# An antibody Fv against a bacterial DUF433 protein

The target was a bacterial protein containing a DUF433 domain. The binding site spanned helical residues and loops, mixing exposed hydrophobic side chains, charged groups and accessible backbone.

Target sequence: MDHSTSKELMRRITHSPGKMAGRPTIRGLRFPVADVLELLASGMSTEHILIQHPLLEREDITAALFYAALVMKGKDY

Starting antibody Fv: VH: EVQLQESGPGLVKPGGSLSLSCAASGFTLSEYINSWVRQTPERGLEWVAYIKSKVGIEYAPSTVKGRFTVSRDNAKNTLYLQMNSLTSEDTAVYYCAALSLTMPGGWLYWGQGTLVTVSS VL: DIQMTQSPASLSASVGDRVTITCRASENVNHFLAWYQQKPGKSPKLLVYNADDLEEGVPSRFSGSGSGTDFSLTISSLQPEDFATYYCQHVYSAPGTFGSGTKLEIK

Folding the sequences together gives this model.
């Protein structure tokens, strides 16, 4: 994934103080990145997730995965 | 001003078909998630189908899956619900509704509702 | 499907009273819970979204609270125009199921 594409994807990851206690969320929704990852981990396909979760977009799922990869590398963004 | 308006009431016999329409004004349907919701006194409100504008996804719960199809004509700014193989359990008031992604978690705009009666 | 259990089914109250209506989800819906008001012959009107965010134009006497599975709608000082049926709905996943409603009556 090139640098400009990854930068655009990471704009989908939001950190809001208050109710979400700064947990990473999707596009200002109170939908945690962790919940997207748990949906994938449960064996749901991307298409099934998009059907079952009206508020999610395809790029949100890619963004959640890329964010998790950055965190696992020790990156702070 | 913002308005959603469903087609007029329908009467159909069991096993029949009916197509509902919902015309939107004051906003662009394709910028929202669009849904059909129905209501009866005994079952209350039920989310029947939706279309997700950015990915073209349609959803219907198992009670209507395979029988109901949602579609949208962007040029006419109109949402449709095709209902097939109707039974008396499909008798309800049908609303169209729109969800803005800037207001997640709630249906902001609702139509006035249209009665569908499935009766012998 | 996620079940929404709403209580009470009906409630009698006087103008000026503080009333609270509850809604419980069978599974975690995070904050994706909405409250609607419906008057006879009318379509539902959104009052609260994200469990506790008040829709524009809704009087400040309405408030929502909760997250996860337990939610409430409170009207701090009941007004004559508040007599209606109230519904909760989750929109976390499809299908977004509704509670069975609470009819609020004047007395």
């Amino acid at each position: 994934m090139d640098h400009s594409t990854s930068k655009e994807l990471m704009r989908r990851i939001t950190h809001s103080p208050g109710k979400m206690a700064g947990r990473p969320t999707i596009r200002g929704l109170r939908f945690p990145v962790a919940d997207v990852l748990e949906l994938l981990a449960s064996g749901m396909s991307t298409e099934h997730i998009l059907i079952q979760h009206p508020l999610l977009e395809r790029e949100d799922i890619t963004a959640a995965l890329f964010y998790a990869a950055l965190v696992m590398k020790g990156k702070d963004y | 001003e913002v308005q959603l308006q469903e087609s007029g009431p329908g009467l159909v016999k069991p096993g029949g078909s009916l197509s509902l329409s919902c015309a939107a004004s004051g906003f662009t349907l394709s910028e929202y998630i669009n849904s059909w919701v129905r209501q009866t006194p005994e079952r209350g409100l039920e989310w029947v189908a939706y279309i997700k504008s950015k990915v073209g996804i349609e959803y219907a719960p198992s009670t209507v899956k395979g029988r109901f199809t949602v579609s949208r004509d962007n040029a006419k700014n109109t949402l449709y619900l095709q209902m097939n193989s109707l039974t008396s359990e499909d008798t309800a008031v049908y609303y169209c509704a729109a969800l803005s992604l800037t207001m997640p978690g709630g249906w902001l705009y609702w139509g006035q509702g249209t009665l569908v009666t499935v009766s012998s | 499907d996620i079940q929404m259990t709403q209580s009470p089914a009906s409630l009698s109250a006087s103008v000026g009273d503080r009333v609270t209506i509850t809604c419980r989800a069978s599974e975690n819906v995070n904050h994706f819970l909405a409250w609607y008001q419906q008057k006879p012959g009318k379509s539902p009107k959104l009052l609260v979204y994200n469990a506790d965010d008040l829709e524009e134009g809704v009087p400040s006497r309405f408030s929502g609270s909760g997250s996860g599975t337990d939610f409430s709608l409170t009207i701090s000082s009941l007004q004559p125009e508040d007599f209606a049926t109230y519904y909760c709905q989750h929109v976390y996943s499809a299908p977004g199921t509704f509670g069975s409603g609470t009819k609020l009556e004047i007395k």

Numbering runs sequentially along each chain, without an antibody scheme. Binder residues are marked heavy or light, and all others belong to the target. Every structure and binding change here was computed by a model, and none was measured.

## The binder around target L50 to L55

The first design combined heavy Y50->R, heavy Y59->I, light D52->A and light V91->T. Heavy Y50 had hydrogen-bonded to the backbone of target L50 and I51 and packed against P54, while light D52 formed salt bridges with K19 and R30. Heavy Y59 grazed I51 and Q52, and light V91 grazed L55. Predicted binding was far weaker than for the start. No reliable pose emerged, and the blame could not be divided among the substitutions.

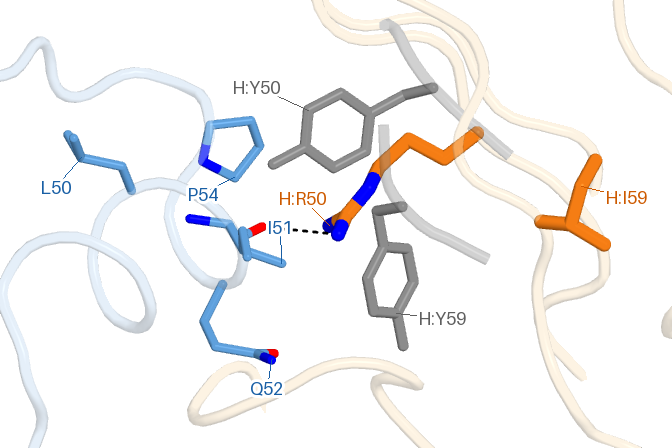
Heavy Y50->R and Y59->I near target L50, I51, Q52 and P54, with old side chains gray, new ones orange and target residues blue. In every panel, a dashed line is a polar contact in that particular model; the text counts only contacts that most of the models share.

Next came light H31->A and light A94->V. The histidine had rested on target R30, and the alanine lay against Q52, sharing a backbone hydrogen bond with it. Predicted binding was essentially unchanged, so the start remained the running best. Both positions kept their contacts and the valine also reached P54, but heavy Y50 lost its bond to L50, perhaps offsetting any gain.

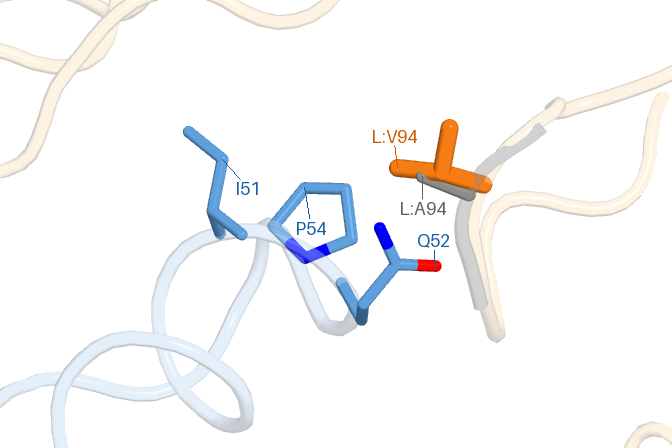
Light A94->V beside target I51, Q52 and P54.

Another design joined heavy I33->T, heavy K54->W, light Y92->V and light S93->G. Heavy I33 had covered target P54 and L55, and heavy K54 paired with E57. Light Y92 lay against F31 and H53, bonding to H53 through backbone, while light S93 skimmed Q52 to P54. The set was expected to reduce affinity sharply, and the model could not place it confidently. Giving up hydrophobic packing and a salt bridge together may have been too costly.

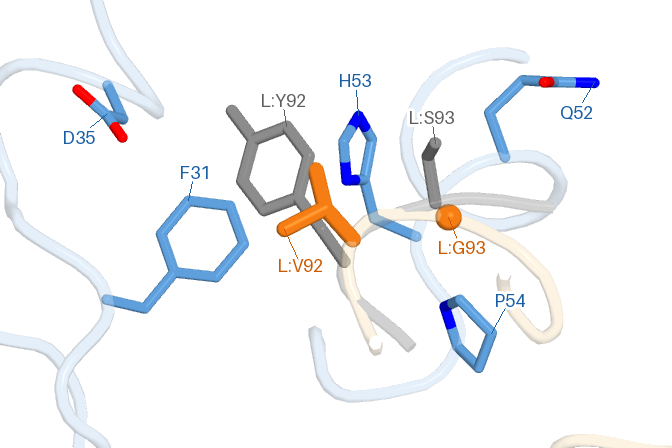
Light Y92->V and S93->G, laid onto the earlier design's pose, near target F31, D35, Q52, H53 and P54.

## The light chain loops along target R30 and F31

Heavy E58->S was paired with light F32->N. The glutamate had no steady contact, whereas the phenylalanine packed against target L29, R30, F31 and L55. This design was predicted to improve binding and became the running best. Both new side chains made only glancing contacts, but light H31 now reached M20 and light Y92 hydrogen-bonded to D35. Removing a bulky ring may have let its neighbours settle closer, though neither substitution was tested alone.

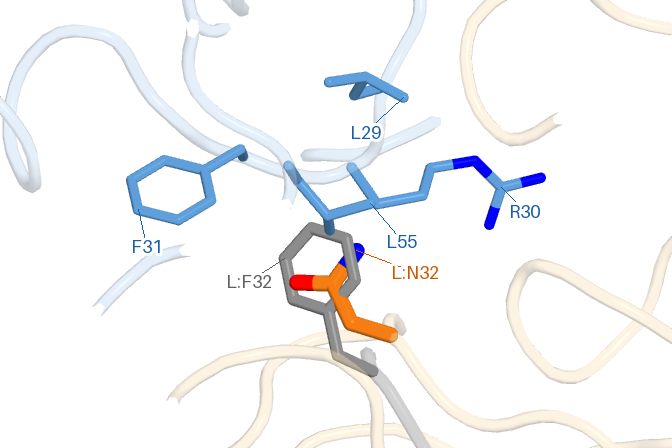
Light F32->N among target L29, R30, F31 and L55.

Onto this went heavy G105->P, light N30->Y, light H31->A and light G96->W. Neither glycine had a steady contact, while the asparagine hydrogen-bonded to target D35 and the histidine touched M20 and R30. Predicted binding was much stronger, and all four were carried forward.

Heavy P105 now met L55, light W96 covered P54 and L55, and light Y30 spread across M20, P32 and D35. Light A31 retained contact with R30, though heavy I57 left L50. Rings in place of glycines can both bury hydrophobic surface and restrain a loop, which plausibly contributed to the joint gain.

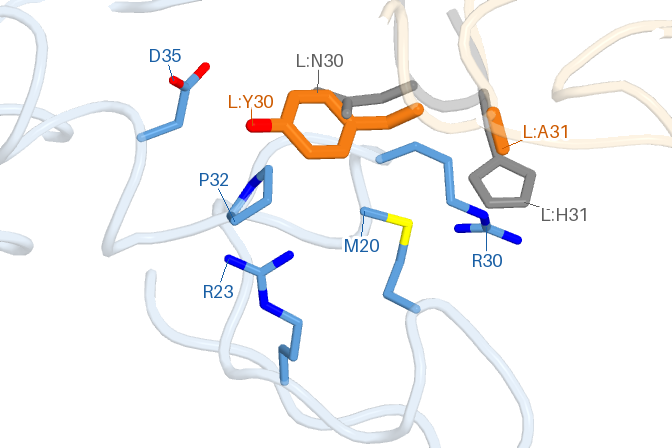
Light N30->Y and H31->A near target M20, R23, R30, P32 and D35.

Light S93->D altered a residue that only brushed target Q52 and H53. The design was about level with the running best by the score and was not kept. The aspartate stayed equally peripheral, apparently finding little use for its charge. Heavy I57 regained L50, while light Y92 lost its backbone bond to H53.

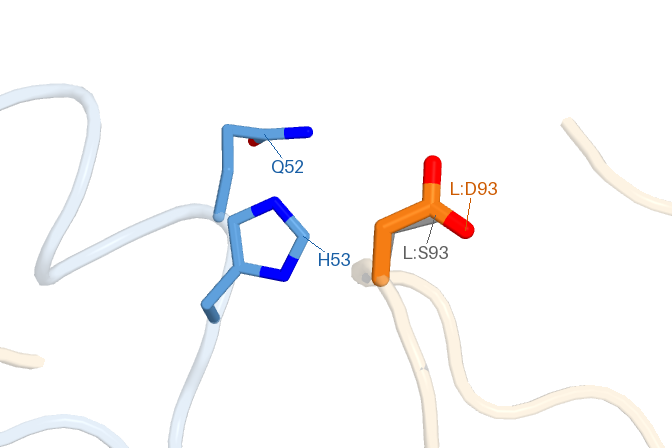
Light S93->D beside target Q52 and H53.

## Heavy CDR2 and the target backbone

Heavy Y50->R was then tried alone, replacing a ring that packed on target P54 and hydrogen-bonded to the I51 backbone. It was predicted to impair binding severely. Arginine still touched P54 but lacked the I51 bond. Heavy W47 also left P54, and heavy K52 lost its bonds to L50 and H53. The rigid tyrosine probably helped position these neighbours as well as supplying its own hydroxyl.

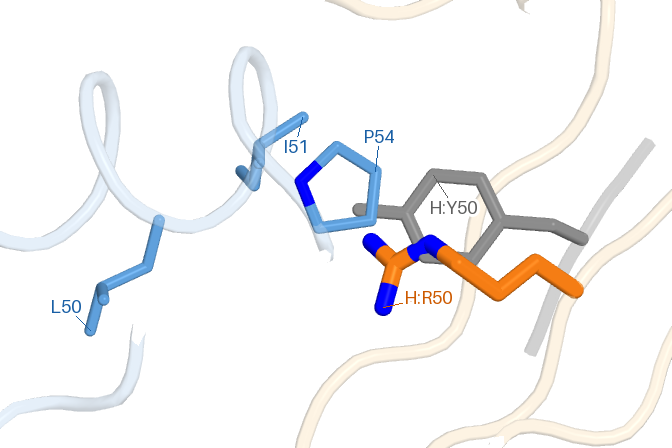
Heavy Y50->R against target L50, I51 and P54.

Heavy K52->W came with light N32->Q. The lysine had packed on target P54 and hydrogen-bonded to the backbone of L50, H53, P54 and L56. In the running best, the asparagine lay against R30 and bonded to its backbone. The pair was far inferior by the score and yielded no trustworthy pose. Lysine's ammonium group suits a cluster of backbone carbonyls in a way tryptophan cannot, although the longer glutamine may also have hurt.

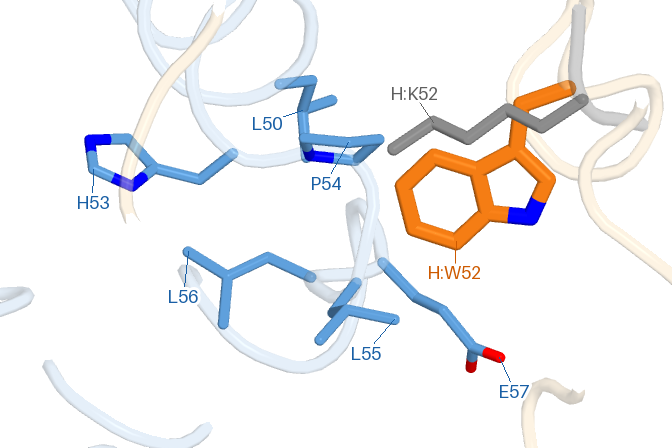
Heavy K52->W near target L50, H53, P54, L55, L56 and E57.

## Light CDR1 and CDR3 near target F31

Light N32->L and light Y92->F were made together. The asparagine held the target R30 backbone, and the tyrosine packed on F31 and H53, with hydrogen bonds to D35 and, through backbone, H53. They were predicted to weaken binding greatly. Leucine touched R30 and F31 without the hydrogen bond, and phenylalanine lost the D35 bond. New light chain contacts with R30 and L55 apparently did not compensate, and heavy W47 and heavy K52 each lost contact as well.

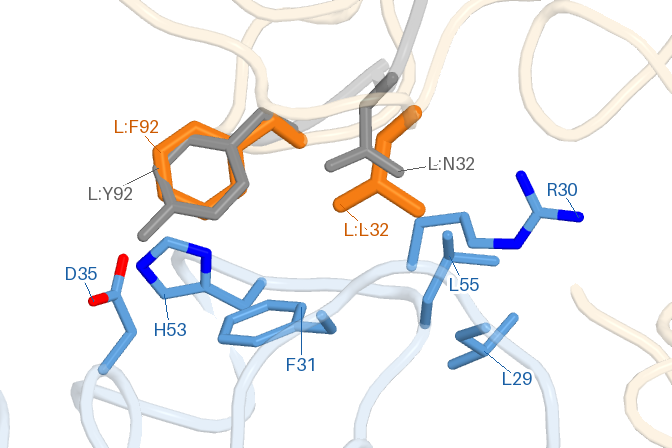
Light Y92->F and N32->L among target L29, R30, F31, D35, H53 and L55.

Light Y92->F by itself removed just the hydroxyl that had bonded to target D35. It was expected to enhance affinity and became the running best. The ring kept only its F31 contact, while heavy I57 regained L50. These contacts did not readily explain the gain, but the result implicated light N32->L in the preceding loss.

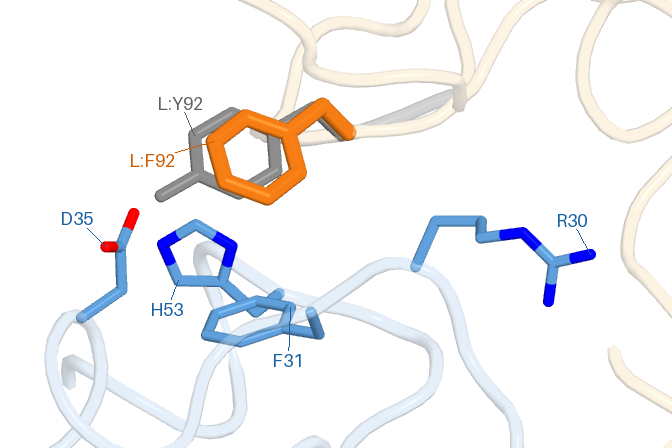
Light Y92->F near target R30, F31, D35 and H53.

## The binder residues flanking target I51, Q52 and P54

Heavy S58->K and light S93->T replaced two serines, the first without steady contact and the second skimming target Q52 and H53. Predicted binding was much weaker. Lysine reached I51 and threonine stayed peripheral, leaving no clear explanation in the contacts.

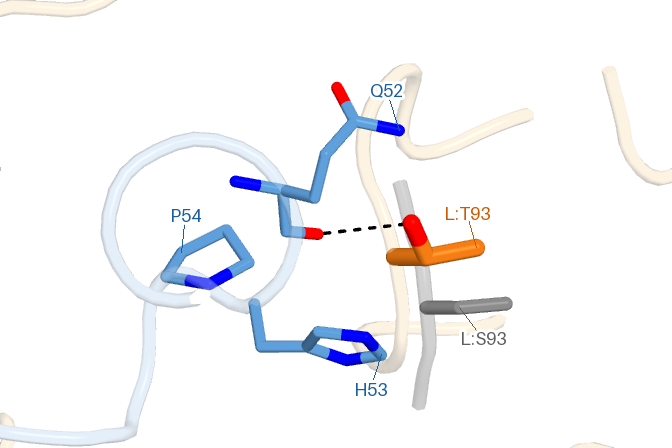
Light S93->T beside target Q52, H53 and P54.

Heavy Y50->M accompanied light A31->I. The tyrosine had engaged target I51 and P54, and the alanine sat against R30. A large reduction in affinity was expected, and no dependable pose was found. Methionine offers neither ring nor hydroxyl, consistent with the arginine result, but the bulkier isoleucine could have contributed.

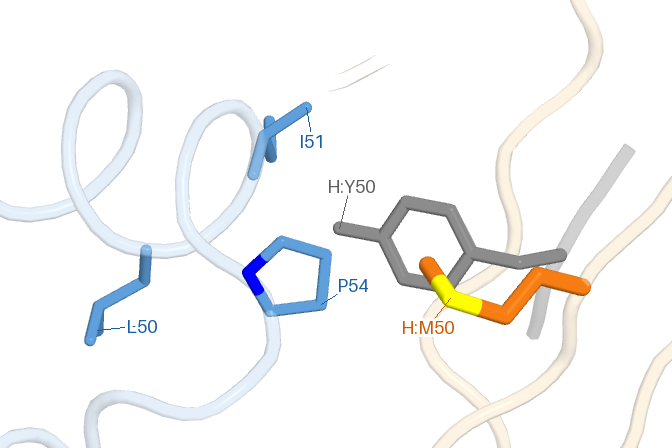
Heavy Y50->M near target L50, I51 and P54.

The next design carried heavy I57->P and light N32->G. Isoleucine had packed against target L50 and I51, and asparagine bonded to the R30 backbone. By the score it was greatly inferior, with no settled placement. Proline might have distorted the heavy loop, while glycine removed the hydrogen-bonding amide.

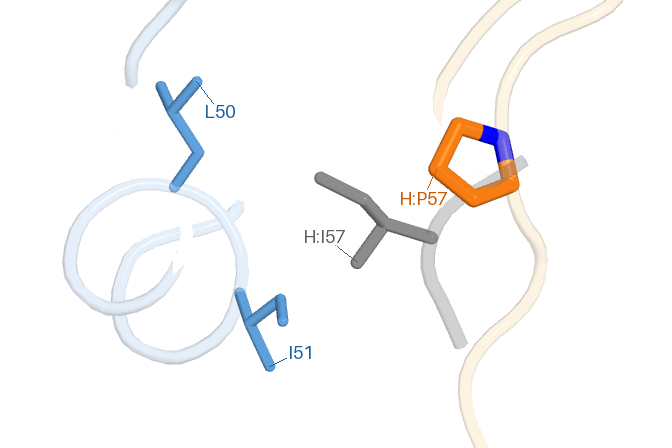
Heavy I57->P beside target L50 and I51.

Light W96->Y exchanged the aromatic side chain covering target P54 and L55 for a smaller one. This was predicted to impair binding substantially. Tyrosine reached only P54, and heavy Y59 lost its packing on I51. The larger indole seemed necessary to span the hydrophobic patch.

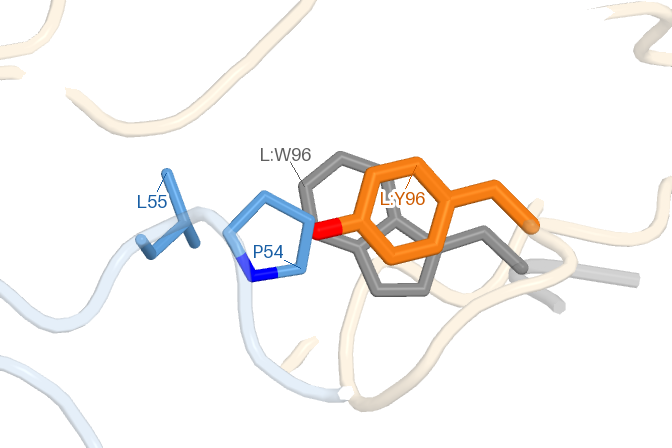
Light W96->Y against target P54 and L55.

Heavy Y50->N and light F92->N put amides in place of the rings at target I51 and P54 and at F31, respectively. Predicted binding was far weaker, and the pose was uncertain. Small polar side chains probably covered these hydrophobic surfaces poorly, though the two effects could not be separated.

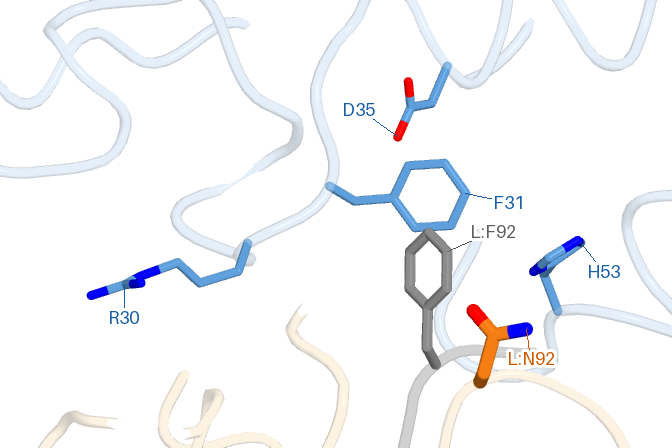
Light F92->N near target R30, F31, D35 and H53.

Light A94->R enlarged the residue that packed on target Q52 and shared a backbone hydrogen bond with it. The substitution was predicted to weaken binding drastically, leaving no credible pose. Since valine had been tolerated in an earlier pair, arginine's length or charge was the likely problem.

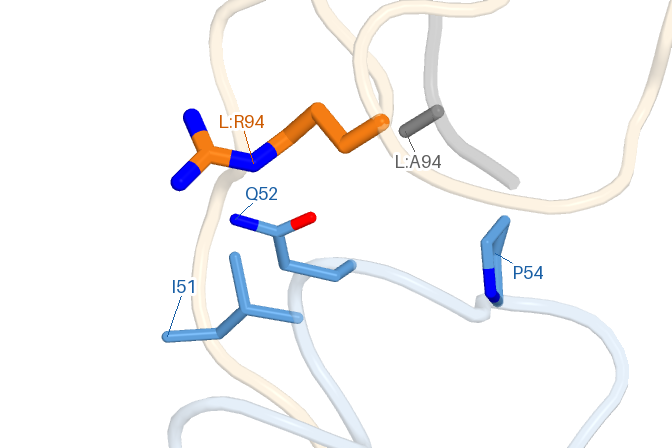
Light A94->R near target I51, Q52 and P54.

## The interface as a whole

The best design carried heavy E58->S and G105->P with light N30->Y, H31->A, F32->N, Y92->F and G96->W. Its interface was confidently modelled, and its predicted binding was far stronger than the start's.

Final sequence: VH: EVQLQESGPGLVKPGGSLSLSCAASGFTLSEYINSWVRQTPERGLEWVAYIKSKVGISYAPSTVKGRFTVSRDNAKNTLYLQMNSLTSEDTAVYYCAALSLTMPPGWLYWGQGTLVTVSS VL: DIQMTQSPASLSASVGDRVTITCRASENVYANLAWYQQKPGKSPKLLVYNADDLEEGVPSRFSGSGSGTDFSLTISSLQPEDFATYYCQHVFSAPWTFGSGTKLEIK

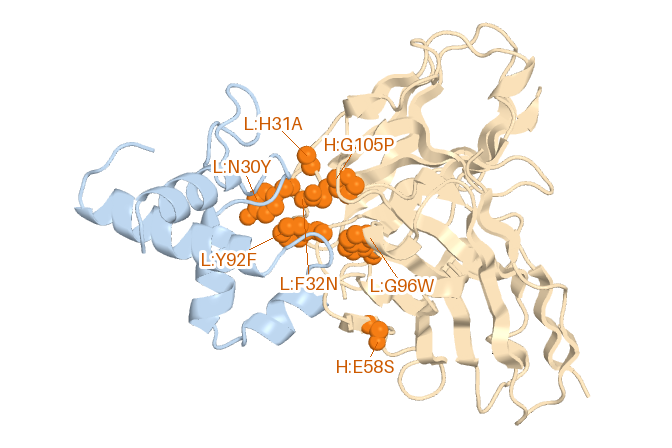
The whole final complex, with the target pale blue, the binder pale orange and side chains differing from the start as orange spheres.

The predictions favored hydrophobic cover over target P54 and L55, especially tryptophan at light 96, alongside heavy I33 and heavy P105. Along the L50 to L56 backbone, they favored the hydrogen-bond donors heavy Y50 and heavy K52, with heavy I57 packing nearby. Target F31 suited phenylalanine at light 92, while light Y30 covered M20, P32 and D35. At R30, the preferred design used light N32 for the backbone and light D53 for the charge.

The predictions argued against replacing heavy Y50 or light N32, shrinking light W96, or putting arginine at light 94, where a small side chain accompanied the backbone bond to target Q52.